The starting design is a nanobody modeled against the PTS system mannose-specific EIIBCA component from the Terrabacteria group.

Target sequence, possibly a single domain: MEIDKILDDNLILNDLKAESKIQVLEKLSEVLKENEYISEVDGFVKDVLEREKLGVTGIGNFVAIPHGQSDYVNETTIAIGKLNKEIEWESLDNNGVRIVILFVVKNDKNFADEHLKLLSKVASNLANEDILKKLLSADSKEEIKNCFRS

Starting nanobody: EVQLVESGGGLVKPGGSLRLSCAASGFTFSYVSMAWFRQAPGKEREFVSAINSGGSTNYADSVKGRFTISRDNAKNSLYLQMNSLRAEDTAVYYCARYRGTVGRVTVSQVLYWGQGTLVTVSS

Here is the predicted structure of the unmutated complex.
């Protein structure tokens, strides 16, 4: 998998300081906006939070995978935040999270986007509990990226 | 408004040194990746060096060991220290803000360019 096409170095925050879900989403969205992946921070965060109402995104092993499919998205990508401390997040195992993998999805009527194929491959890797545990122990951008390279 | 303003270019003899600076404004400098490109007369703009928001770097083979890229996030500044200069380093040098991975930086990843600063290496 050519992970470098979907994992932008600037979108990997390996020491993210945040106290809540909304602070995490705001900080990731600020970096997304600054790198022109999204057009508006507040509108995008609202769209992510509306989707959060539809189901639990904490998947266990301190990892959450929120999704933002939104008209504010200019280009489909992934943003990853590794928190400096555990925060509350609705999770299947009732633990908090330390790693947030935000799936950023353009509302594109052409669904054959090559970025969506790469995004789906990243998502399938997150079903592997060993990868989730590697993410928890990774301390650098390169270590985080290596978790997806196998 | 995003602005990238290069300085430090000039005339230098072979074997000499120059330090280029790029002053950035209009965005959060610490959130982004920066690079230097250059364009020699009659040639295409080519990658020189990059530094990502976390400080990891990459260099074109032609400049490895001679050039050092650095950034100062407190000053919103990007630098290129150029040592052991050669005639083939003569070019207009461009500060660039790009997105993507530091390991693969091409013109197509550049979001914003500076105006350029001329470096002439001549005896």
């Amino acid at each position: 998998m050519e992970i470098d096409k979907i994992l932008d170095d600037n979108l990997i925050l390996n020491d993210l300081k945040a106290e809540s879900k909304i602070q995490v989403l705001e900080k990731l969205s600020e970096v997304l906006k600054e790198n022109e992946y999204i057009s508006e921070v507040d509108g995008f965060v609202k769209d992510v939070l509306e989707r959060e109402k539809l189901g639990v995104t904490g998947i266990g092993n301190f990892v959450a995978i929120p999704h933002g499919q939104s008209d504010y998205v200019n280009e489909t990508t992934i943003a990853i935040g590794k928190l400096n401390k555990e925060i509350e997040w609705e999770s299947l195992d009732n633990n908090g999270v330390r790693i947030v993998i935000l799936f950023v999805v353009k509302n594109d009527k052409n669904f054959a986007d090559e970025h969506l194929k790469l995004l789906s491959k990243v998502a399938s890797n997150l079903a592997n509990e060993d990868i989730l545990k590697k993410l928890l122990s990774a301390d650098s951008k390169e270590e985080i990226k290596n978790c997806f390279r196998s | 408004e995003v602005q990238l303003v290069e300085s430090g270019g000039g005339l230098v003899k072979p074997g000499g040194s120059l330090r280029l600076s790029c002053a950035a404004s209009g965005f959060t400098f610490s959130y982004v990746s920066m690079a230097w490109f250059r364009q020699a007369p009659g040639k295409e703009r080519e990658f020189v060096s990059a530094i990502n928001s976390g400080g990891s770097t990459n260099y074109a083979d032609s400049v490895k060991g001679r050039f050092t890229i650095s950034r100062d996030n407190a000053k919103n500044s990007l630098y290129l220290q150029m040592n052991s200069l050669r005639a083939e380093d003569t070019a207009v040098y461009y500060c660039a803000r790009y997105r993507g991975t530091v390991g693969r930086v091409t013109v197509s990843q550049v979001l914003y360019w500076g105006q350029g600063t001329l470096v002439t290496v001549s005896s």

Numbering runs sequentially along each chain, without an antibody scheme. The nanobody sits on an acidic patch of helices and loops. Its CDR1 loop lies against the target helix around E34, CDR2 meets target D9 and N10, and CDR3 reaches across target D8, D9, E36, Y37 and E75. All structures and outcomes here are computed predictions and may not reflect real binding.

## Step 1: T28R + Y98Q

Binder T28 rests on target E34 and makes a backbone hydrogen bond to it, while binder Y98 only grazes target N10 and N35. The modeled complex suggests that the pair loosens binding versus the starting design. No reliable pose emerges, so neither edit can be singled out.

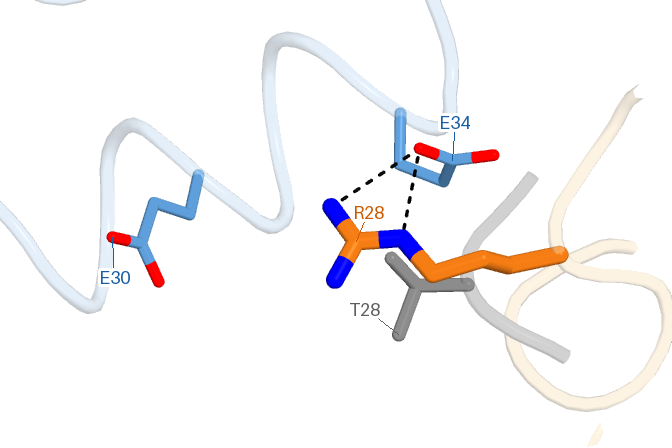
T28R near target E30 and E34, with the old side chain gray, the new one orange and target residues blue. In every panel, a dashed line is a polar contact in that particular model; the description keeps to bonds found in a majority of the models.

## Step 2: V32L + L111W

Both binder residues make only glancing contact, V32 with target N10, E34 and N35, and L111 with target N35 and E36. Predicted binding worsens sharply. The variant's placement is uncertain, and such light original contacts do not explain the drop.

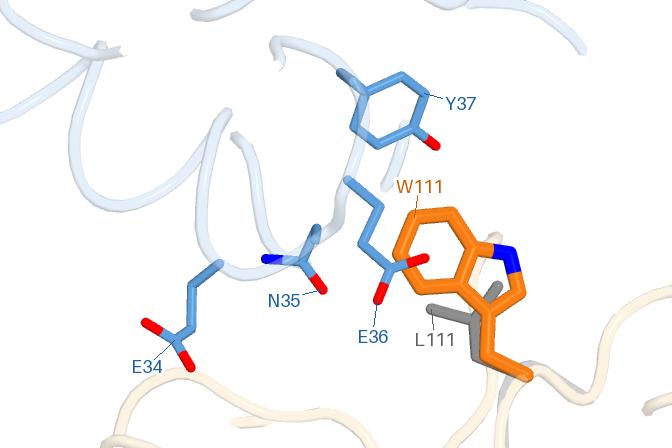
L111W laid onto the earlier pose, beside target E34, N35, E36 and Y37.

## Step 3: S53F

Binder S53, in CDR2, hydrogen bonds to target N10. With S53F, the binder is expected to hold the target far less firmly. The model cannot settle on a pose. Phenylalanine has no hydroxyl to keep the bond, and its ring is probably too bulky for this polar spot.

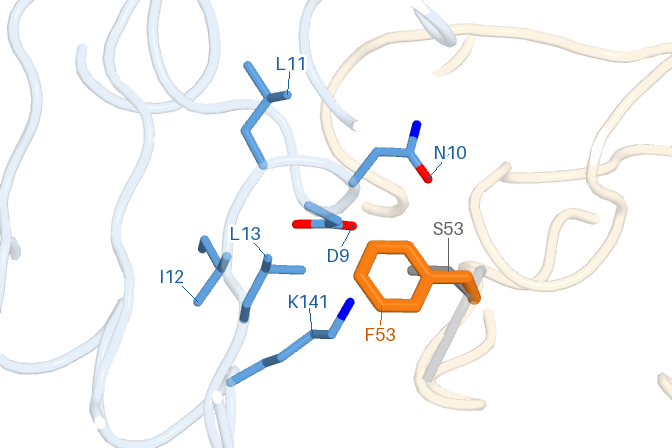
S53F near target D9, N10, L11 and K141.

## Step 4: T28N + R99N

Binder T28 touches target E34. Binder R99 hydrogen bonds to the backbone of target N35 and E36, lies against Y37 and forms a salt bridge with E75. Per the model, binding moves steeply downward from the current lead. No dependable pose results. Asparagine is short and uncharged, so it probably cannot replace arginine, though T28N may contribute.

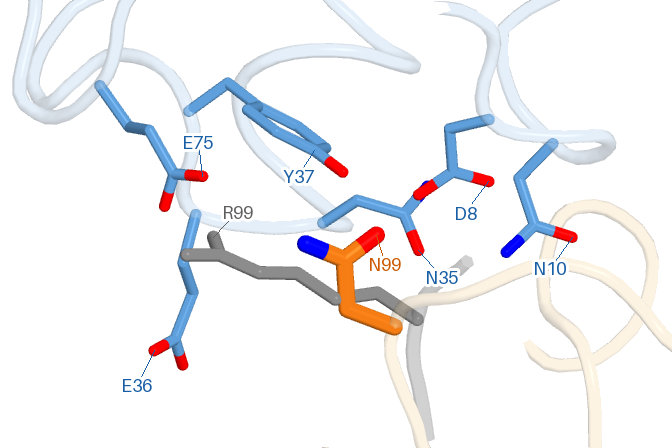
R99N overlaid on the earlier pose, among target N35, E36, Y37 and E75.

## Step 5: R99Y

Here binder R99, the partner of target N35, E36, Y37 and E75, changes alone. The prediction places R99Y far below the current lead. It yields no convincing pose. Tyrosine is large but neutral, which suggests that the site depends on arginine's charge and multiple hydrogen bond donors.

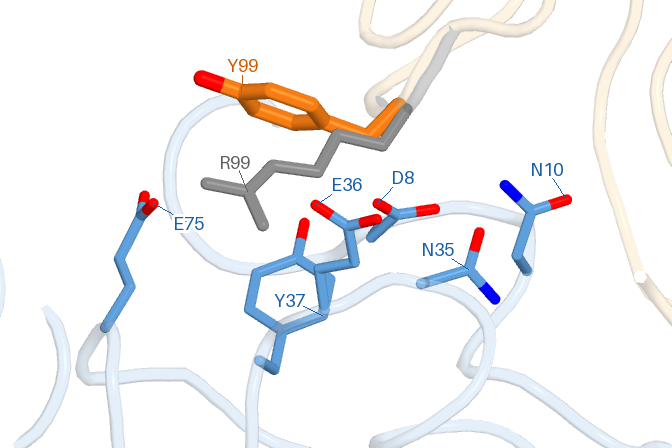
R99Y laid onto the earlier pose, near target N35, E36, Y37 and E75.

## Step 6: Y31Q + R99N

Binder Y31 leans on target E30, V31 and E34 and hydrogen bonds to E30 and N35, while binder R99 pairs with target E75. The model suggests that these edits loosen binding greatly. The new contacts are unresolved. Losing R99 again is a likely cause, leaving the effect of Y31Q unknown.

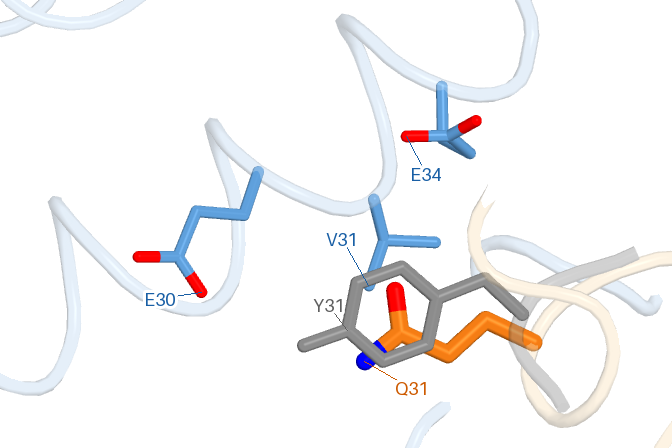
Y31Q overlaid on the earlier pose, beside target E30, V31 and E34.

## Step 7: R104Y

Binder R104, in CDR3, has no consistent contact with the target. Predicted binding with R104Y improves, and this variant becomes the current lead.

The tyrosine settles against target D4 and K5, probably helping by offering a flat packing surface and removing a positive charge near the lysine. Elsewhere, binder Y31 gains a backbone hydrogen bond to target N10, binder R99 packs against target E75, and binder T101 pairs backbones with target L7. In exchange, binder T28 loses its packing on target E34, as does binder Y31 on target E30 and V31.

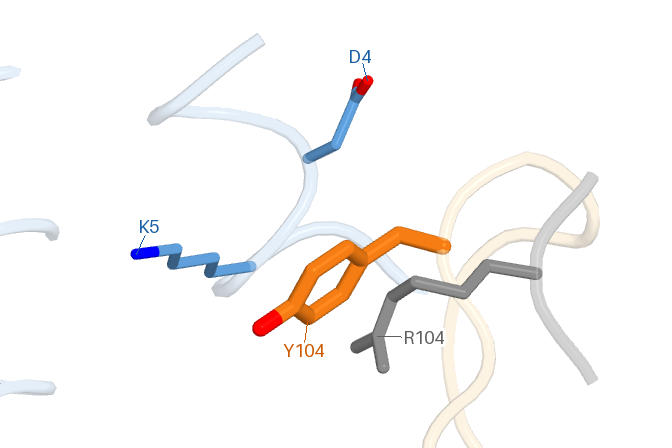
R104Y beside target D4 and K5.

## Step 8: T28Y + R99I

Binder T28 now only brushes target E34, while binder R99 keeps its network with target N35, E36, Y37 and E75. With these edits, the modeled binder holds the target much less firmly. Its position is uncertain. Isoleucine's side chain can form neither hydrogen bonds nor a salt bridge, a plausible explanation, although T28Y is not tested alone.

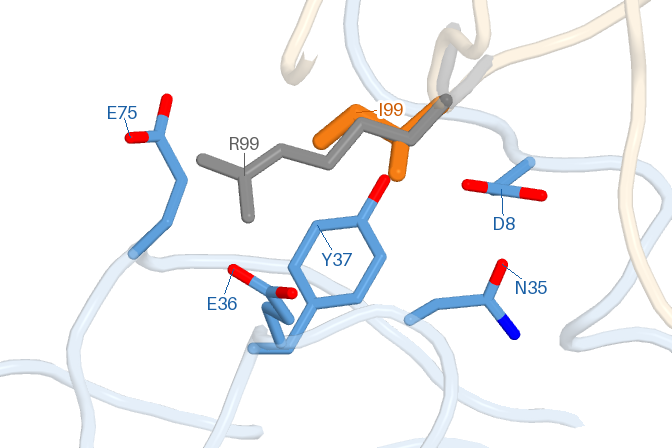
R99I laid onto the earlier pose, among target N35, E36, Y37 and E75.

## Step 9: T28K + T101K

Binder T28 skims target E34. Binder T101 rests on target D4, pairs backbones with L7, and hydrogen bonds to D9 and K145. Per the model, binding moves sharply downward. There is no trustworthy pose to inspect. Lysines might seem suited to an acidic patch, but one at position 101 could be repelled by target K145.

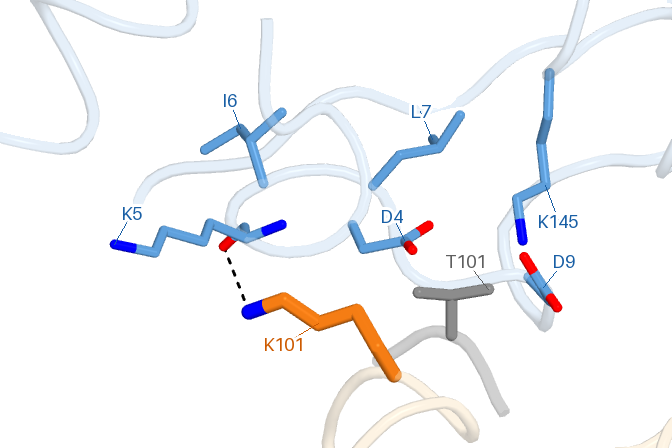
T101K near target D4, L7, D9 and K145.

## Step 10: V32Y + G100R

Binder V32 scarcely reaches target N10, and binder G100 uses its backbone to hydrogen bond with target D8 and D9. The prediction puts the pair far below the current lead. No clear binding arrangement appears. Replacing glycine may disturb the loop's close approach, though the larger residue at 32 could also interfere.

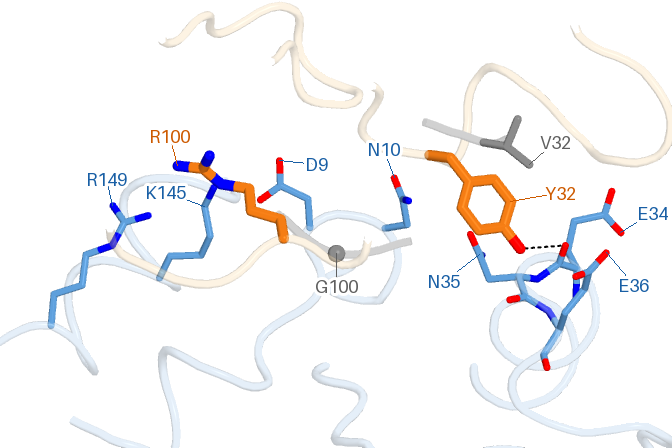
V32Y + G100R near target D9, N10, E34, N35 and K145.

## Step 11: Y112F

Binder Y112 lies against target E36 and hydrogen bonds to it. The model suggests that Y112F loosens binding substantially. The variant cannot be placed reliably. Since the edit removes only a hydroxyl, a hydrogen bond donor facing E36 probably matters.

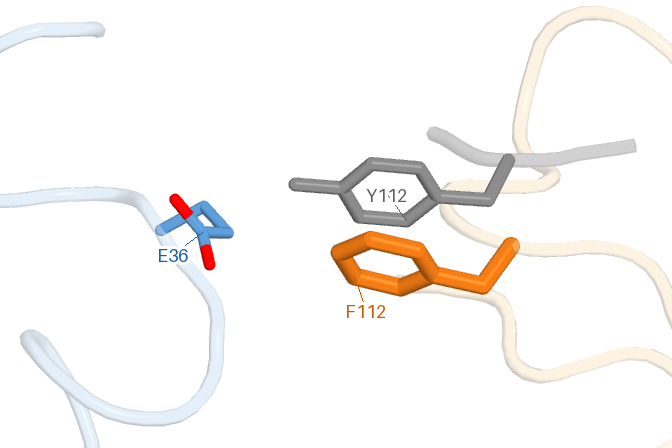
Y112F beside target E36.

## Step 12: S33Q + Y112R

In the current lead, binder S33 has just a faint contact with target N10, and binder Y112 still bonds to target E36. Predicted binding improves greatly, and both edits join R104Y in the current lead.

Binder Q33 hydrogen bonds to target D8 and rests against N10, while binder R112 forms a salt bridge with target E36. Glutamine reaches farther than serine, and arginine, unlike phenylalanine, offers the acid both donors and an opposite charge. Either edit or both could account for the gain.

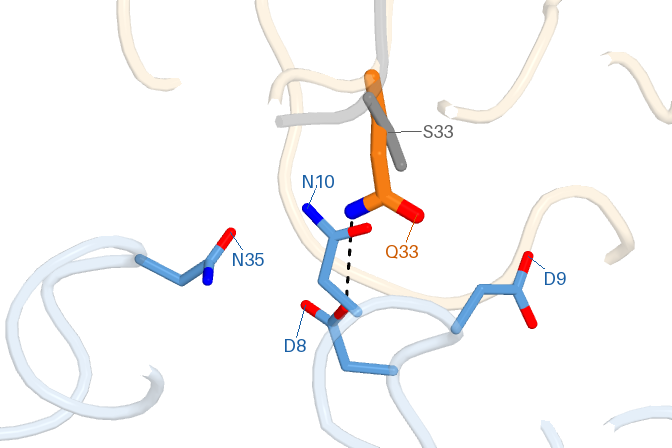
S33Q among target D8, D9, N10 and N35.

## Step 13: Q33H + T101Y

Binder Q33 engages target D8 and N10. Binder T101 now nestles against target D4 and L7 while bonding to L7, D9 and K145. Per the model, binding moves a long way downward.

Binder H33 hydrogen bonds to both D8 and N10. Binder Y101 keeps the D4 and L7 contacts but loses the bonds to D9 and K145. Binder G100 trades its bond with target D9 for one with Y37, binder N52 stops packing on D9, and binder R99 loses its bond to target N35. The bulky tyrosine may be unsettling this network, though histidine could share the blame.

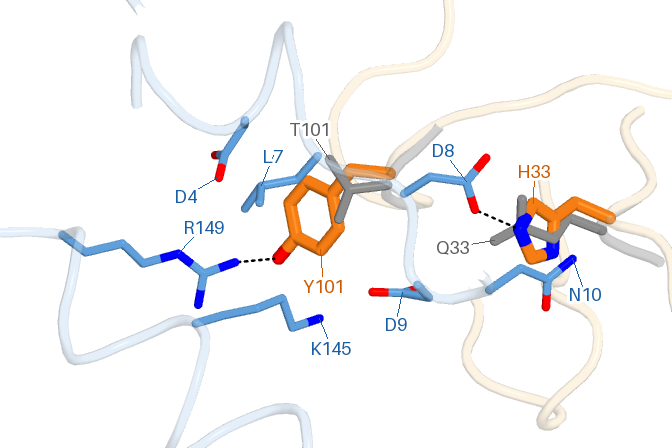
Q33H + T101Y near target D4, L7, D8, D9, N10 and K145.

## Step 14: N52D + T101V

Binder N52 and T101 both hydrogen bond to target D9, and T101 also reaches target K145. With these edits, the binder is predicted to hold the target far less firmly. The pose is left in doubt. Aspartate could repel D9, and valine keeps threonine's shape without its hydroxyl, so either may be responsible.

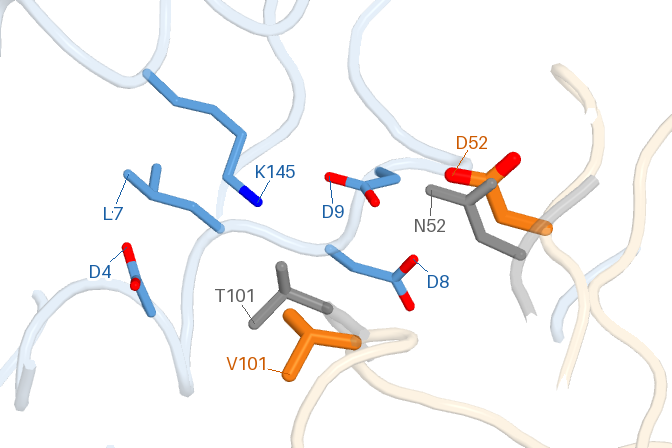
N52D + T101V near target D4, L7, D8, D9 and K145.

## Step 15: Q33Y

Binder Q33 bonds to target D8 and lies against N10. The prediction places Q33Y far below the current lead. No credible pose remains. A large, rigid tyrosine probably fits poorly where small serine and flexible glutamine are accommodated.

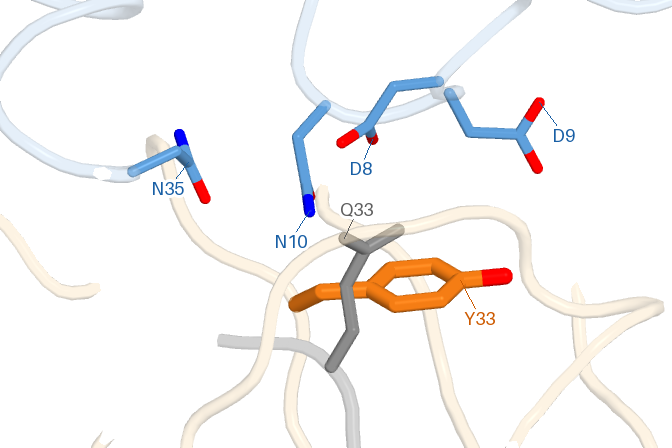
Q33Y among target D8, D9, N10 and N35.

## The resulting design

The best design overall carries S33Q + R104Y + Y112R. It is predicted to bind far better than the start, with moderate confidence in the modeled interface.

Final nanobody: EVQLVESGGGLVKPGGSLRLSCAASGFTFSYVQMAWFRQAPGKEREFVSAINSGGSTNYADSVKGRFTISRDNAKNSLYLQMNSLRAEDTAVYYCARYRGTVGYVTVSQVLRWGQGTLVTVSS

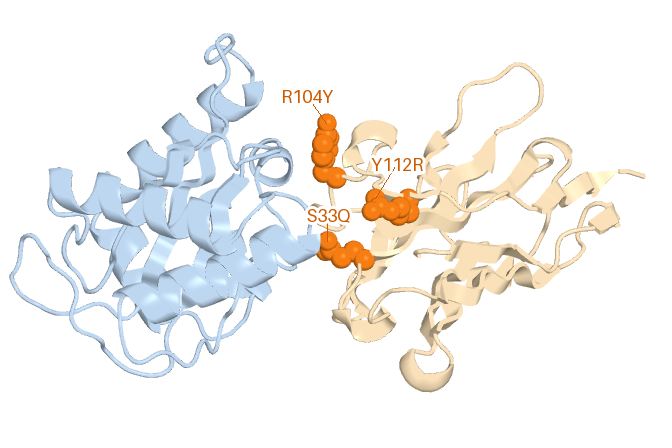
The whole final complex, with the target pale blue, the binder pale orange and the side chains changed from the start as orange spheres.

The predictions favor a binder that meets this target's acids with well-placed hydrogen bond donors, mostly from CDR3. That means arginine at binder position 99 for target E75 and the N35 and E36 backbone, and a donor at 112 for target E36. The best combination has arginine at 112 with glutamine at 33, which reaches target D8. Tyrosine at 104 adds packing against target D4 and K5.

Around target D8, D9 and N10, the predictions favor keeping binder N52, S53 and T101 compact and polar, and G100 as glycine, although only S53 among these is changed alone. They argue against replacing R99, stripping the donor from 112, or putting bulky rings at 33 or 53. Positive charge appears useful where it has a specific acidic partner, as the variants that add it at 28, 100 or 101, always alongside another edit, all fare worse in the model.